The target was a bacterial pterin-binding domain-containing protein.

Target sequence: MAGKIKMIIDRIVEVKTNGVTSLVPMTKAKLILIGINPLKYDETTADDPDIIDKLIKYAKESGIEIASK

Starting antibody Fv, numbered sequentially along each chain: VH: QVQLLESGAVLARPGTSVKISCKASGFTFTQYSMHWVKQRPGQGLEWIGGNYPRLGKTMYDPKFQGRVTITADTSTSTVFMELSSLRSEDTAVYYCARAGLYGMLYWGQGTLVTVSS VL: DIQMTQSPSSLSASVGDRVTITCKASQDIDKYLSWYQQKPEKAPKSLIYYTNRLMDGVPSRFSGSGSGTDYTLTISSLQPEDFATYYCLQNYDDPWTFGGGTKVEIK

Predicted complex (target, then binder):
């Protein structure tokens, strides 16, 4: 399965920025600090469960709801 | 299913104020921004401003700054727009919309505000 | 403020025609552009977001393209139900700004 990492990253960025486009670079920079470089993932990237778990934990700590389906 | 339900049409006199509402359902209210858009009869769309509940901010187009107040009540998932010192050019349909990073993807049905003497 | 110049302001076309509508931004908006369809006395309907991503349920005859300052909505084969006014919106920077609209009339 592929593309789930990118979908979760995009969701986190959208929620954390609250839709304010100028906050996107800083929001992506914070993901890099936890070891997730958004540029490394696209819709073809395999669904690595360790990365997905890290992202879901980060989202939960930030109060972000991620659909698991 | 995202739903935005706006309050009913208003007939108001010049110089008074009006406050209209938009009740949201089908999504986590604080994860998106809520915006108001004006459309005068036969005219185009104008962005008035938006409420960003996660950031605790409200932003306005300078053309509306000072006469418009946009607020939100997260406990009822409702956004409000109050327009003061009403004039005839405030006669318009006012839409609420939910936005993320990619524009206003979901819209309310519109609220007609008519200002007449 | 970012100004959006939408053209043409109106057009008439026949069923089956290819229709092209453009929006030009006064500065680079980095693909943060969306397209809306509005029929008389109805709320706007989102068609396309982030330049070229179709909303669910939007027919594939609608497409978007562009980058930088120049953006295009294309209807590849105009249908009778496509009679409407179309708007672009930039949400790259506040205040958000719409194009002036394009009224599409079908003969």

All structures were modelled, and every statement about binding is a prediction drawn from them, not a measurement.

## Variant 1: CDR-H1 and CDR-L1/L3

VH S33N with VL D30S and Y92K gave a poorer predicted binder than the starting design. VH Asn33 hydrogen-bonded to the backbone of target Asn18, which serine had only grazed, but VH Tyr32 and Tyr52 lost contacts with that residue. VL Lys92 replaced tyrosine's packing on target Thr21 with a backbone hydrogen bond, while VL position 30 stayed clear of the target. The new bonds may not have repaid the lost packing.

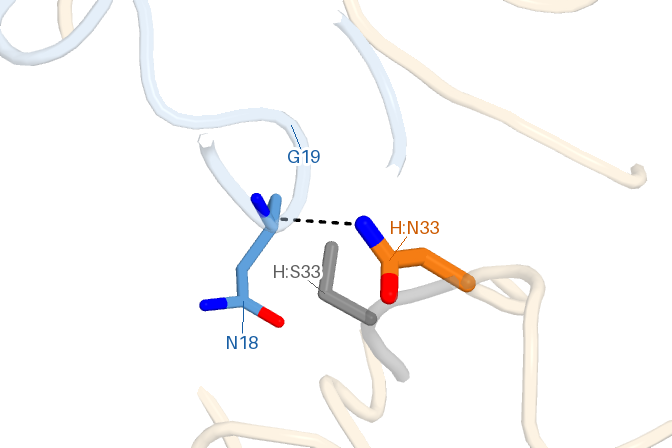
VH S33N beside target Asn18 and Gly19, with the old side chain gray, the new one orange and target residues blue. These views use one predicted model apiece and draw its polar contacts as dashes; the description keeps to bonds found in a majority of the models.

## Variant 2: CDR-H2 and CDR-H3

VH Y52L and G100V lowered predicted affinity sharply, leaving no reliable bound model. VH Tyr52 had packed against Asn18 and Val20 in a target loop, and VH Gly100 had lain close to target Glu14 and Gly19. A branched valine may not have fitted there, though either substitution could have been responsible.

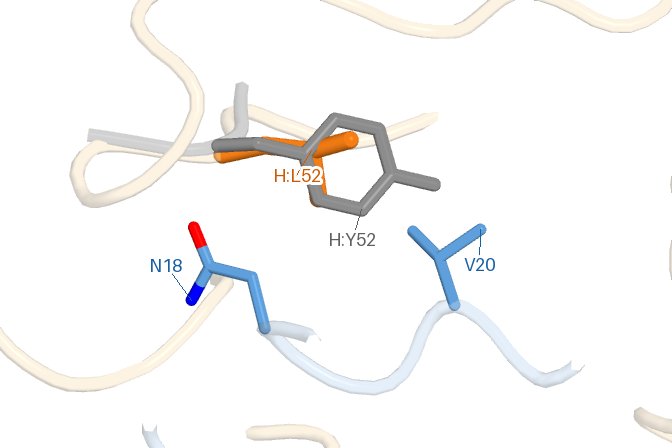
VH Y52L with target Asn18 and Val20.

## Variant 3: CDR-H1 and CDR-L1/L3

VH Y32G with VL K31D and Y92S was predicted to be harmless, and the starting design remained the running best. VH Gly32 lost the tyrosine's packing and hydrogen bond with target Arg11 but kept its backbone bond to target Asn18. VL Ser92 traded packing on target Thr21 for a backbone bond, and VL position 31 made no lasting contact. Neither tyrosine seemed essential, although new hydrogen bonds from VH Thr30 and Gln31 may have compensated.

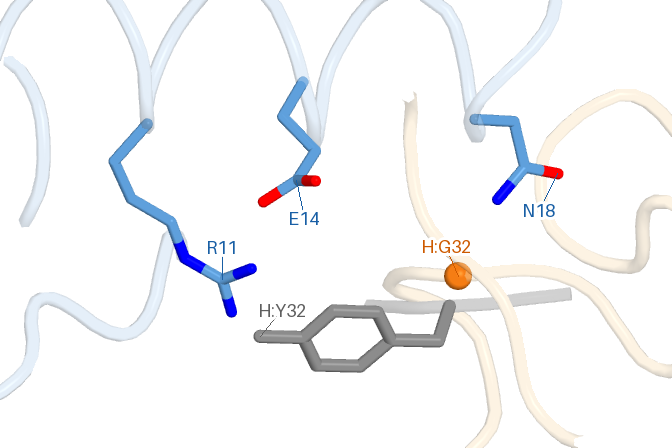
VH Y32G with target Arg11, Glu14 and Asn18.

## Variant 4: CDR-H1, H2 and H3

VH Q31L, R54E and G100H made a far poorer predicted binder, which could not be placed with confidence. Leucine could not reproduce the hydrogen bond from VH Gln31 to target Arg11. VH Arg54 had packed along target Val15, Lys16 and Asn18; glutamate offered a charge complementary to that lysine, but less reach. Histidine added bulk at VH position 100. The individual effects could not be separated.

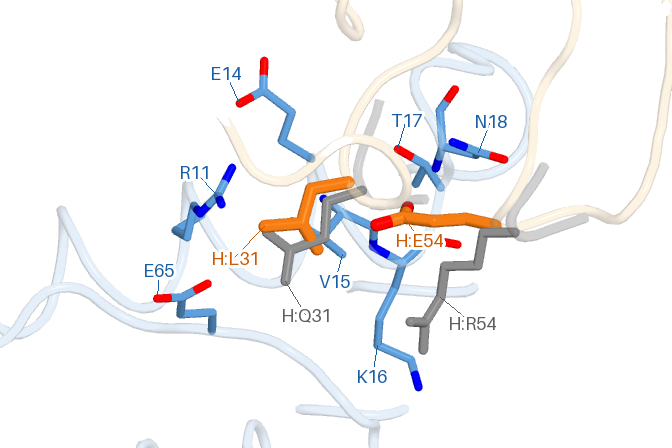
VH R54E and Q31L, overlaid on the earlier design's pose, near target Arg11, Val15, Lys16 and Asn18.

## Variant 5: CDR-H1, H2 and H3

The combination of VH T28N, Y52F and L101W was predicted to be very harmful, and no dependable complex emerged. VH Thr28 had hydrogen-bonded to target Glu65, and phenylalanine removed only the hydroxyl of VH Tyr52. The largest change was at VH Leu101, which had nestled among target Val13, Glu14, Gly19 and Val24, a site plausibly too small for tryptophan.

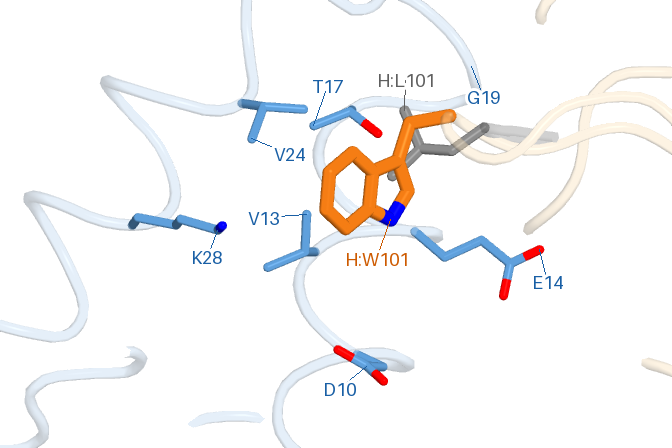
VH L101W with target residues including Val13, Glu14, Gly19 and Val24.

## Variant 6: CDR-H1, H2 and H3

Predicted affinity fell steeply with VH Y32E, R54S and L101H, and the binding geometry became uncertain. Glutamate at VH position 32 might have paired with target Arg11, but serine removed the long side chain lying along target Val15 and Lys16. Histidine also brought a polar ring to the target valines that VH Leu101 had covered, probably a poor match.

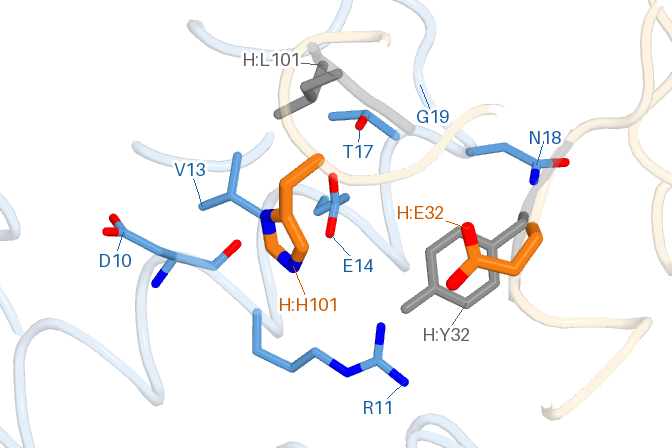
VH L101H and Y32E, overlaid on the earlier design's pose, near target Arg11, Val13, Glu14 and Gly19.

## Variant 7: CDR-H1 and CDR-H2

The variant carrying VH Q31E, R54Y and L55Q was a poorer predicted binder. VH Glu31 turned the hydrogen bond with target Arg11 into a salt bridge, and VH Tyr54 kept arginine's contacts without its like charge beside target Lys16. However, VH Gln55 lost leucine's packing on target Val20, while gaining a bond to the Lys16 backbone. That loss of nonpolar contact may have outweighed the better charge pairing.

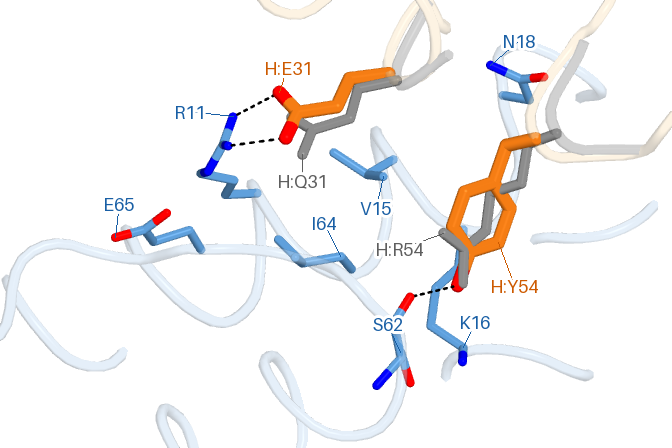
VH R54Y and Q31E with target residues including Arg11, Val15, Lys16 and Asn18.

## Variant 8: CDR-H2 and CDR-H3

VH Y52R and L101Y were together predicted to be strongly harmful, yielding no credible bound arrangement. Arginine put a charge where VH Tyr52 had met target Val20, and tyrosine put a broad ring where VH Leu101 had met target Val13 and Val24. Either could have disrupted nonpolar packing.

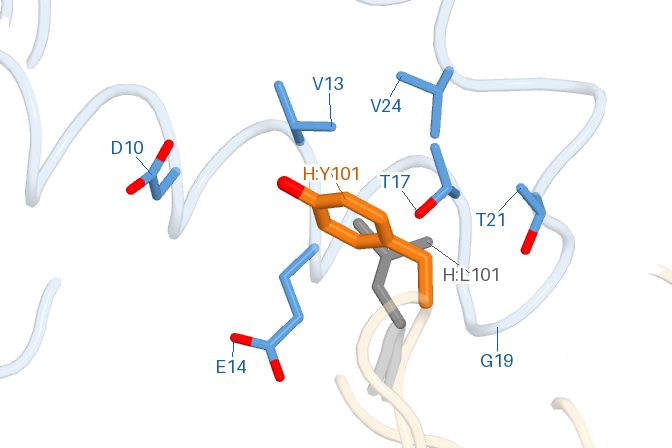
VH L101Y with target residues including Val13, Glu14, Gly19 and Val24.

## Variant 9: CDR-H1 and CDR-H3

With VH Q31A, Y32M and G100N, predicted affinity decreased greatly and the complex could not be modelled reliably. The first two substitutions removed the side-chain hydrogen bonds to target Arg11. Since variant 3 had tolerated losing VH Tyr32, suspicion fell more on the shortened VH position 31 or on crowding at VH position 100.

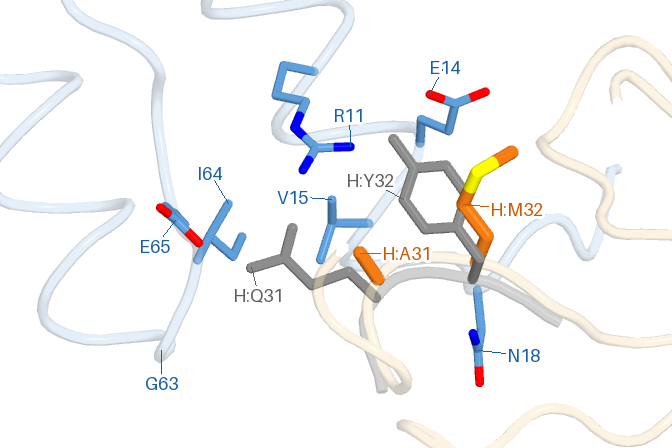
VH Q31A and Y32M, overlaid on the earlier design's pose, near target Arg11, Glu14, Val15 and Asn18.

## Variant 10: CDR-H2/H3 and CDR-L3

VH R54Y and G100S with VL Y92N produced a poorer predicted binder. VH Tyr54 again preserved arginine's contacts, and VH Ser100 only brushed the target, as glycine had. VL Asn92 exchanged packing on target Thr21 for a backbone bond, while VH Tyr32 lost its bond to target Asn18. These modest shifts did not clearly explain the decline, though serine, unlike the larger replacements for glycine, came with a defined complex.

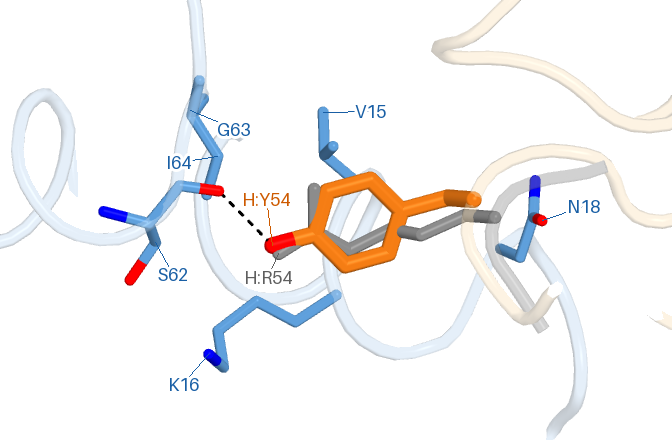
VH R54Y with target residues including Val15, Lys16, Asn18 and Ser62.

## Variant 11: CDR-H1 and CDR-H2

VH Q31E and Y52M gave a better predicted binder, which became the running best. VH Glu31 formed the salt bridge with target Arg11, kept its packing on target Val15 and added a backbone bond to target Asn18. Flexible, nonpolar VH Met52 preserved tyrosine's packing on target Asn18 and Val20. Unlike variant 7, this design gained the charge pair while retaining VH Arg54 and Leu55, although neither substitution was tested alone.

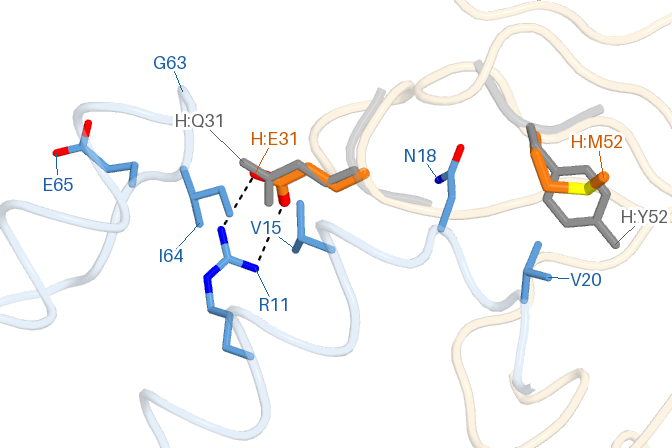
VH Q31E and Y52M with target residues including Arg11, Val15, Asn18 and Val20.

## Variant 12: CDR-H2

Adding VH P53Y and R54Q to the running best was predicted to be very harmful. VH Tyr53 made a backbone bond to target Asn18, which proline had scarcely reached, but VH Gln54 lost arginine's contacts with target Lys16 and Ser62. VH Thr30 and Glu31 also lost their Asn18 bonds, and VH Met52 left target Val20. Removing the rigid proline may have reshaped the loop.

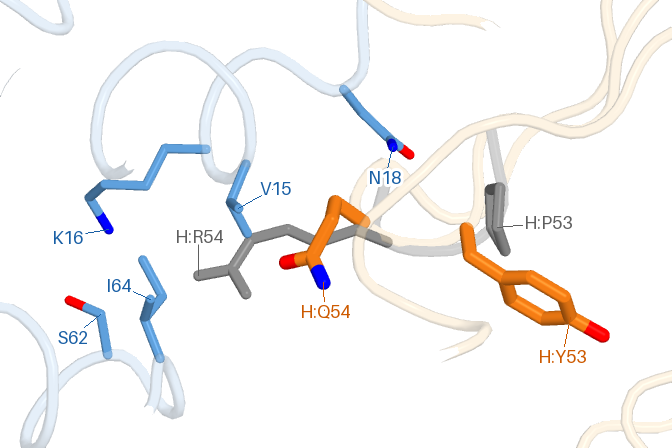
VH R54Q and P53Y with target residues including Val15, Lys16, Asn18 and Ser62.

## Variant 13: CDR-H1

VH T30S, E31R and Y32S sharply decreased predicted affinity. VH Arg31 replaced the salt bridge with a positive charge close to target Arg11. VH Ser30 lost the backbone bond to target Asn18, VH Ser32 lost packing on target Glu14, and contacts in the other VH loops weakened. Charge repulsion was a likely contributor.

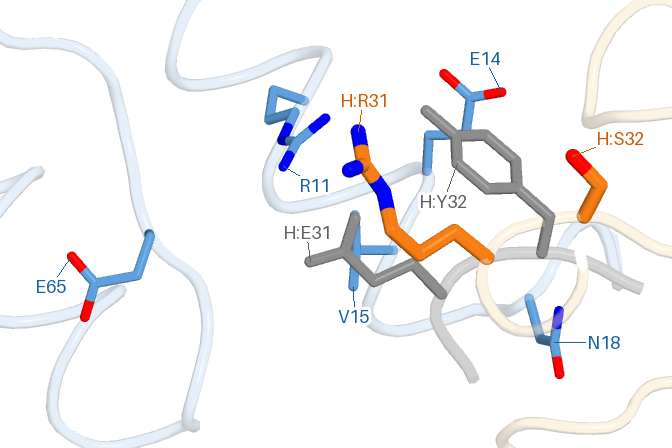
VH E31R and Y32S with target residues including Arg11, Glu14 and Asn18.

## Variant 14: CDR-H2 and CDR-L3

A poorer predicted binder resulted from VH M52S and VL Y92S. VH Ser52 hydrogen-bonded to target Asn18 but no longer reached target Val20, and VH Leu55 slipped off target Leu23. VL Ser92 gave up packing on target Thr21. Because Y92S had been tolerated in variant 3, the lost nonpolar contacts of CDR-H2 seemed the likelier cause.

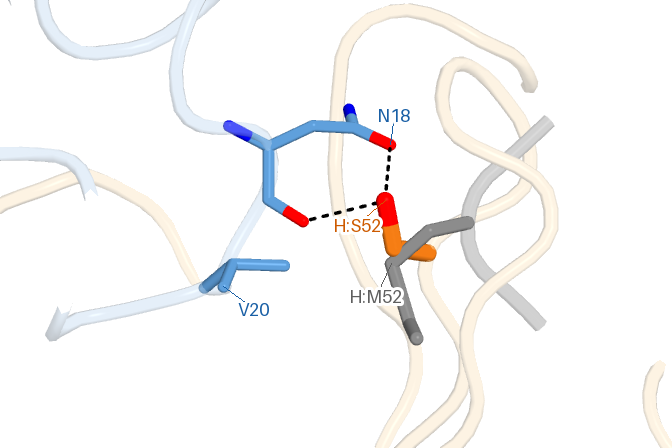
VH M52S with target Asn18 and Val20.

## Variant 15: CDR-H3 and CDR-L2/L3

VH Y102K with VL N52D and P95V increased predicted affinity, and this variant became the running best. VH Lys102, like the tyrosine before it, only skimmed target Glu14, and neither VL position made steady contact. VH Leu101 gained packing on target Thr21. Attraction between lysine and glutamate may have helped, but no salt bridge appeared, and the contacts left the gain largely unexplained.

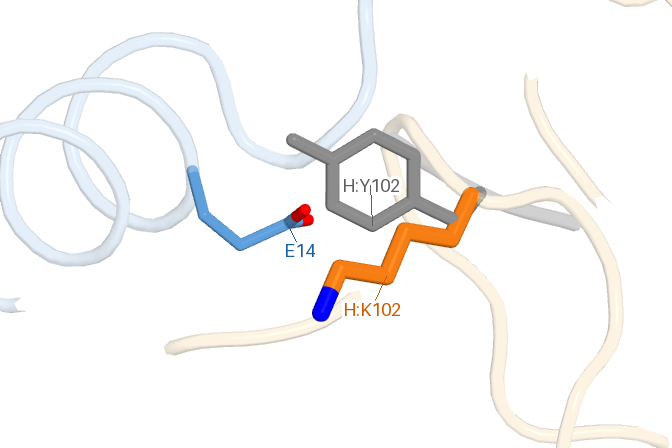
VH Y102K with target Glu14.

## Variant 16: CDR-H1 and CDR-L3

VH E31T and S33F with VL Y92Q made a much poorer predicted binder, with no trustworthy bound structure. Threonine removed the charge that had paired with target Arg11, and phenylalanine may have crowded target Asn18. VL Tyr92 had by then only grazed target Thr21 and Ser22, so its replacement probably mattered less.

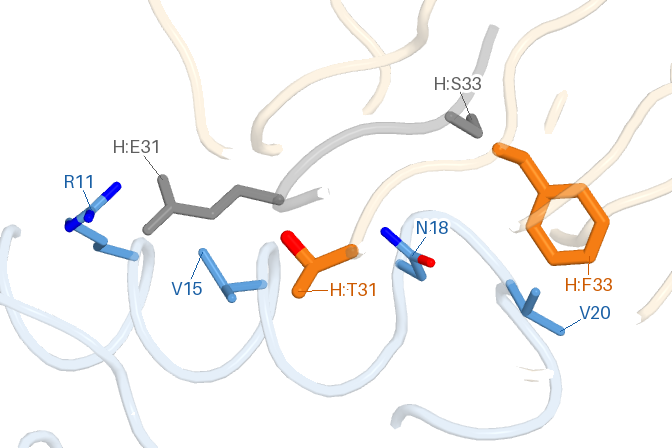
VH E31T and S33F, overlaid on the earlier design's pose, near target Arg11, Val15, Asn18 and Val20.

## Variant 17: CDR-H3

Predicted affinity dropped markedly with VH A99G and L101F. VH Gly99 lost alanine's slight contact with target Glu14. VH Phe101 held on to target Val13 and Glu14 and reached Asp10, but left Gly19, Thr21 and Val24. The ring apparently could not sit where leucine had, consistent with the other aromatic replacements there.

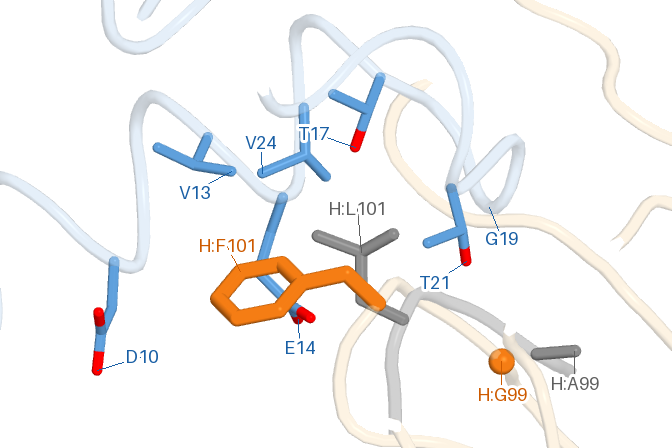
VH L101F and A99G with target residues including Asp10, Val13, Glu14 and Val24.

## The final design

Variant 15 was the best overall and a far better predicted binder than the start, with a confidently modelled interface. It carried VH Q31E, Y52M and Y102K, and VL N52D and P95V.

Final sequences: VH: QVQLLESGAVLARPGTSVKISCKASGFTFTEYSMHWVKQRPGQGLEWIGGNMPRLGKTMYDPKFQGRVTITADTSTSTVFMELSSLRSEDTAVYYCARAGLKGMLYWGQGTLVTVSS VL: DIQMTQSPSSLSASVGDRVTITCKASQDIDKYLSWYQQKPEKAPKSLIYYTDRLMDGVPSRFSGSGSGTDYTLTISSLQPEDFATYYCLQNYDDVWTFGGGTKVEIK

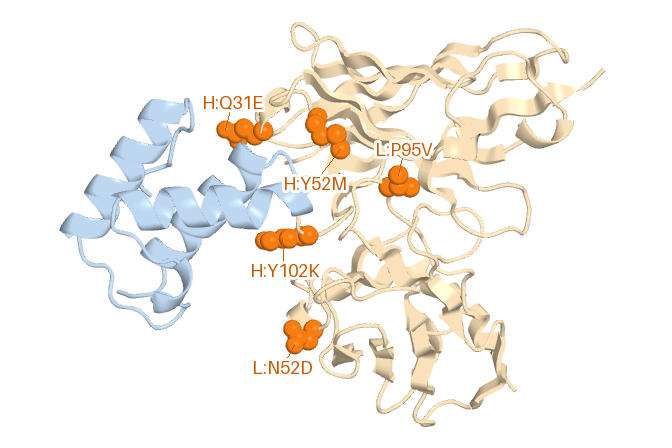
The final complex, with the target pale blue, the binder pale orange and side chains that differ from the start as orange spheres.

## What the predictions favored

The predictions favored a binder that gripped the target's Asn18–Val20 loop and its flanking helices, mainly through VH. The preferred side chains were glutamate at VH 31 to pair with target Arg11, methionine at VH 52 and leucine at VH 55 to cover target Val20, and leucine at VH 101 against target Val13 and Val24. Arginine at VH 54 was never bettered, despite its proximity to target Lys16. Backbone bonds from VH 30, 31, 54 and 55 held target Asn18, while VL Tyr32 and Asn91 met target Thr21.

The features to avoid were a positive charge at VH 31, rings at VH 101, added bulk at VH Gly100, loss of VH Pro53, and polar residues that traded packing on target Val20 for hydrogen bonds. Because substitutions were always tested in groups, each of these preferences remained an inference.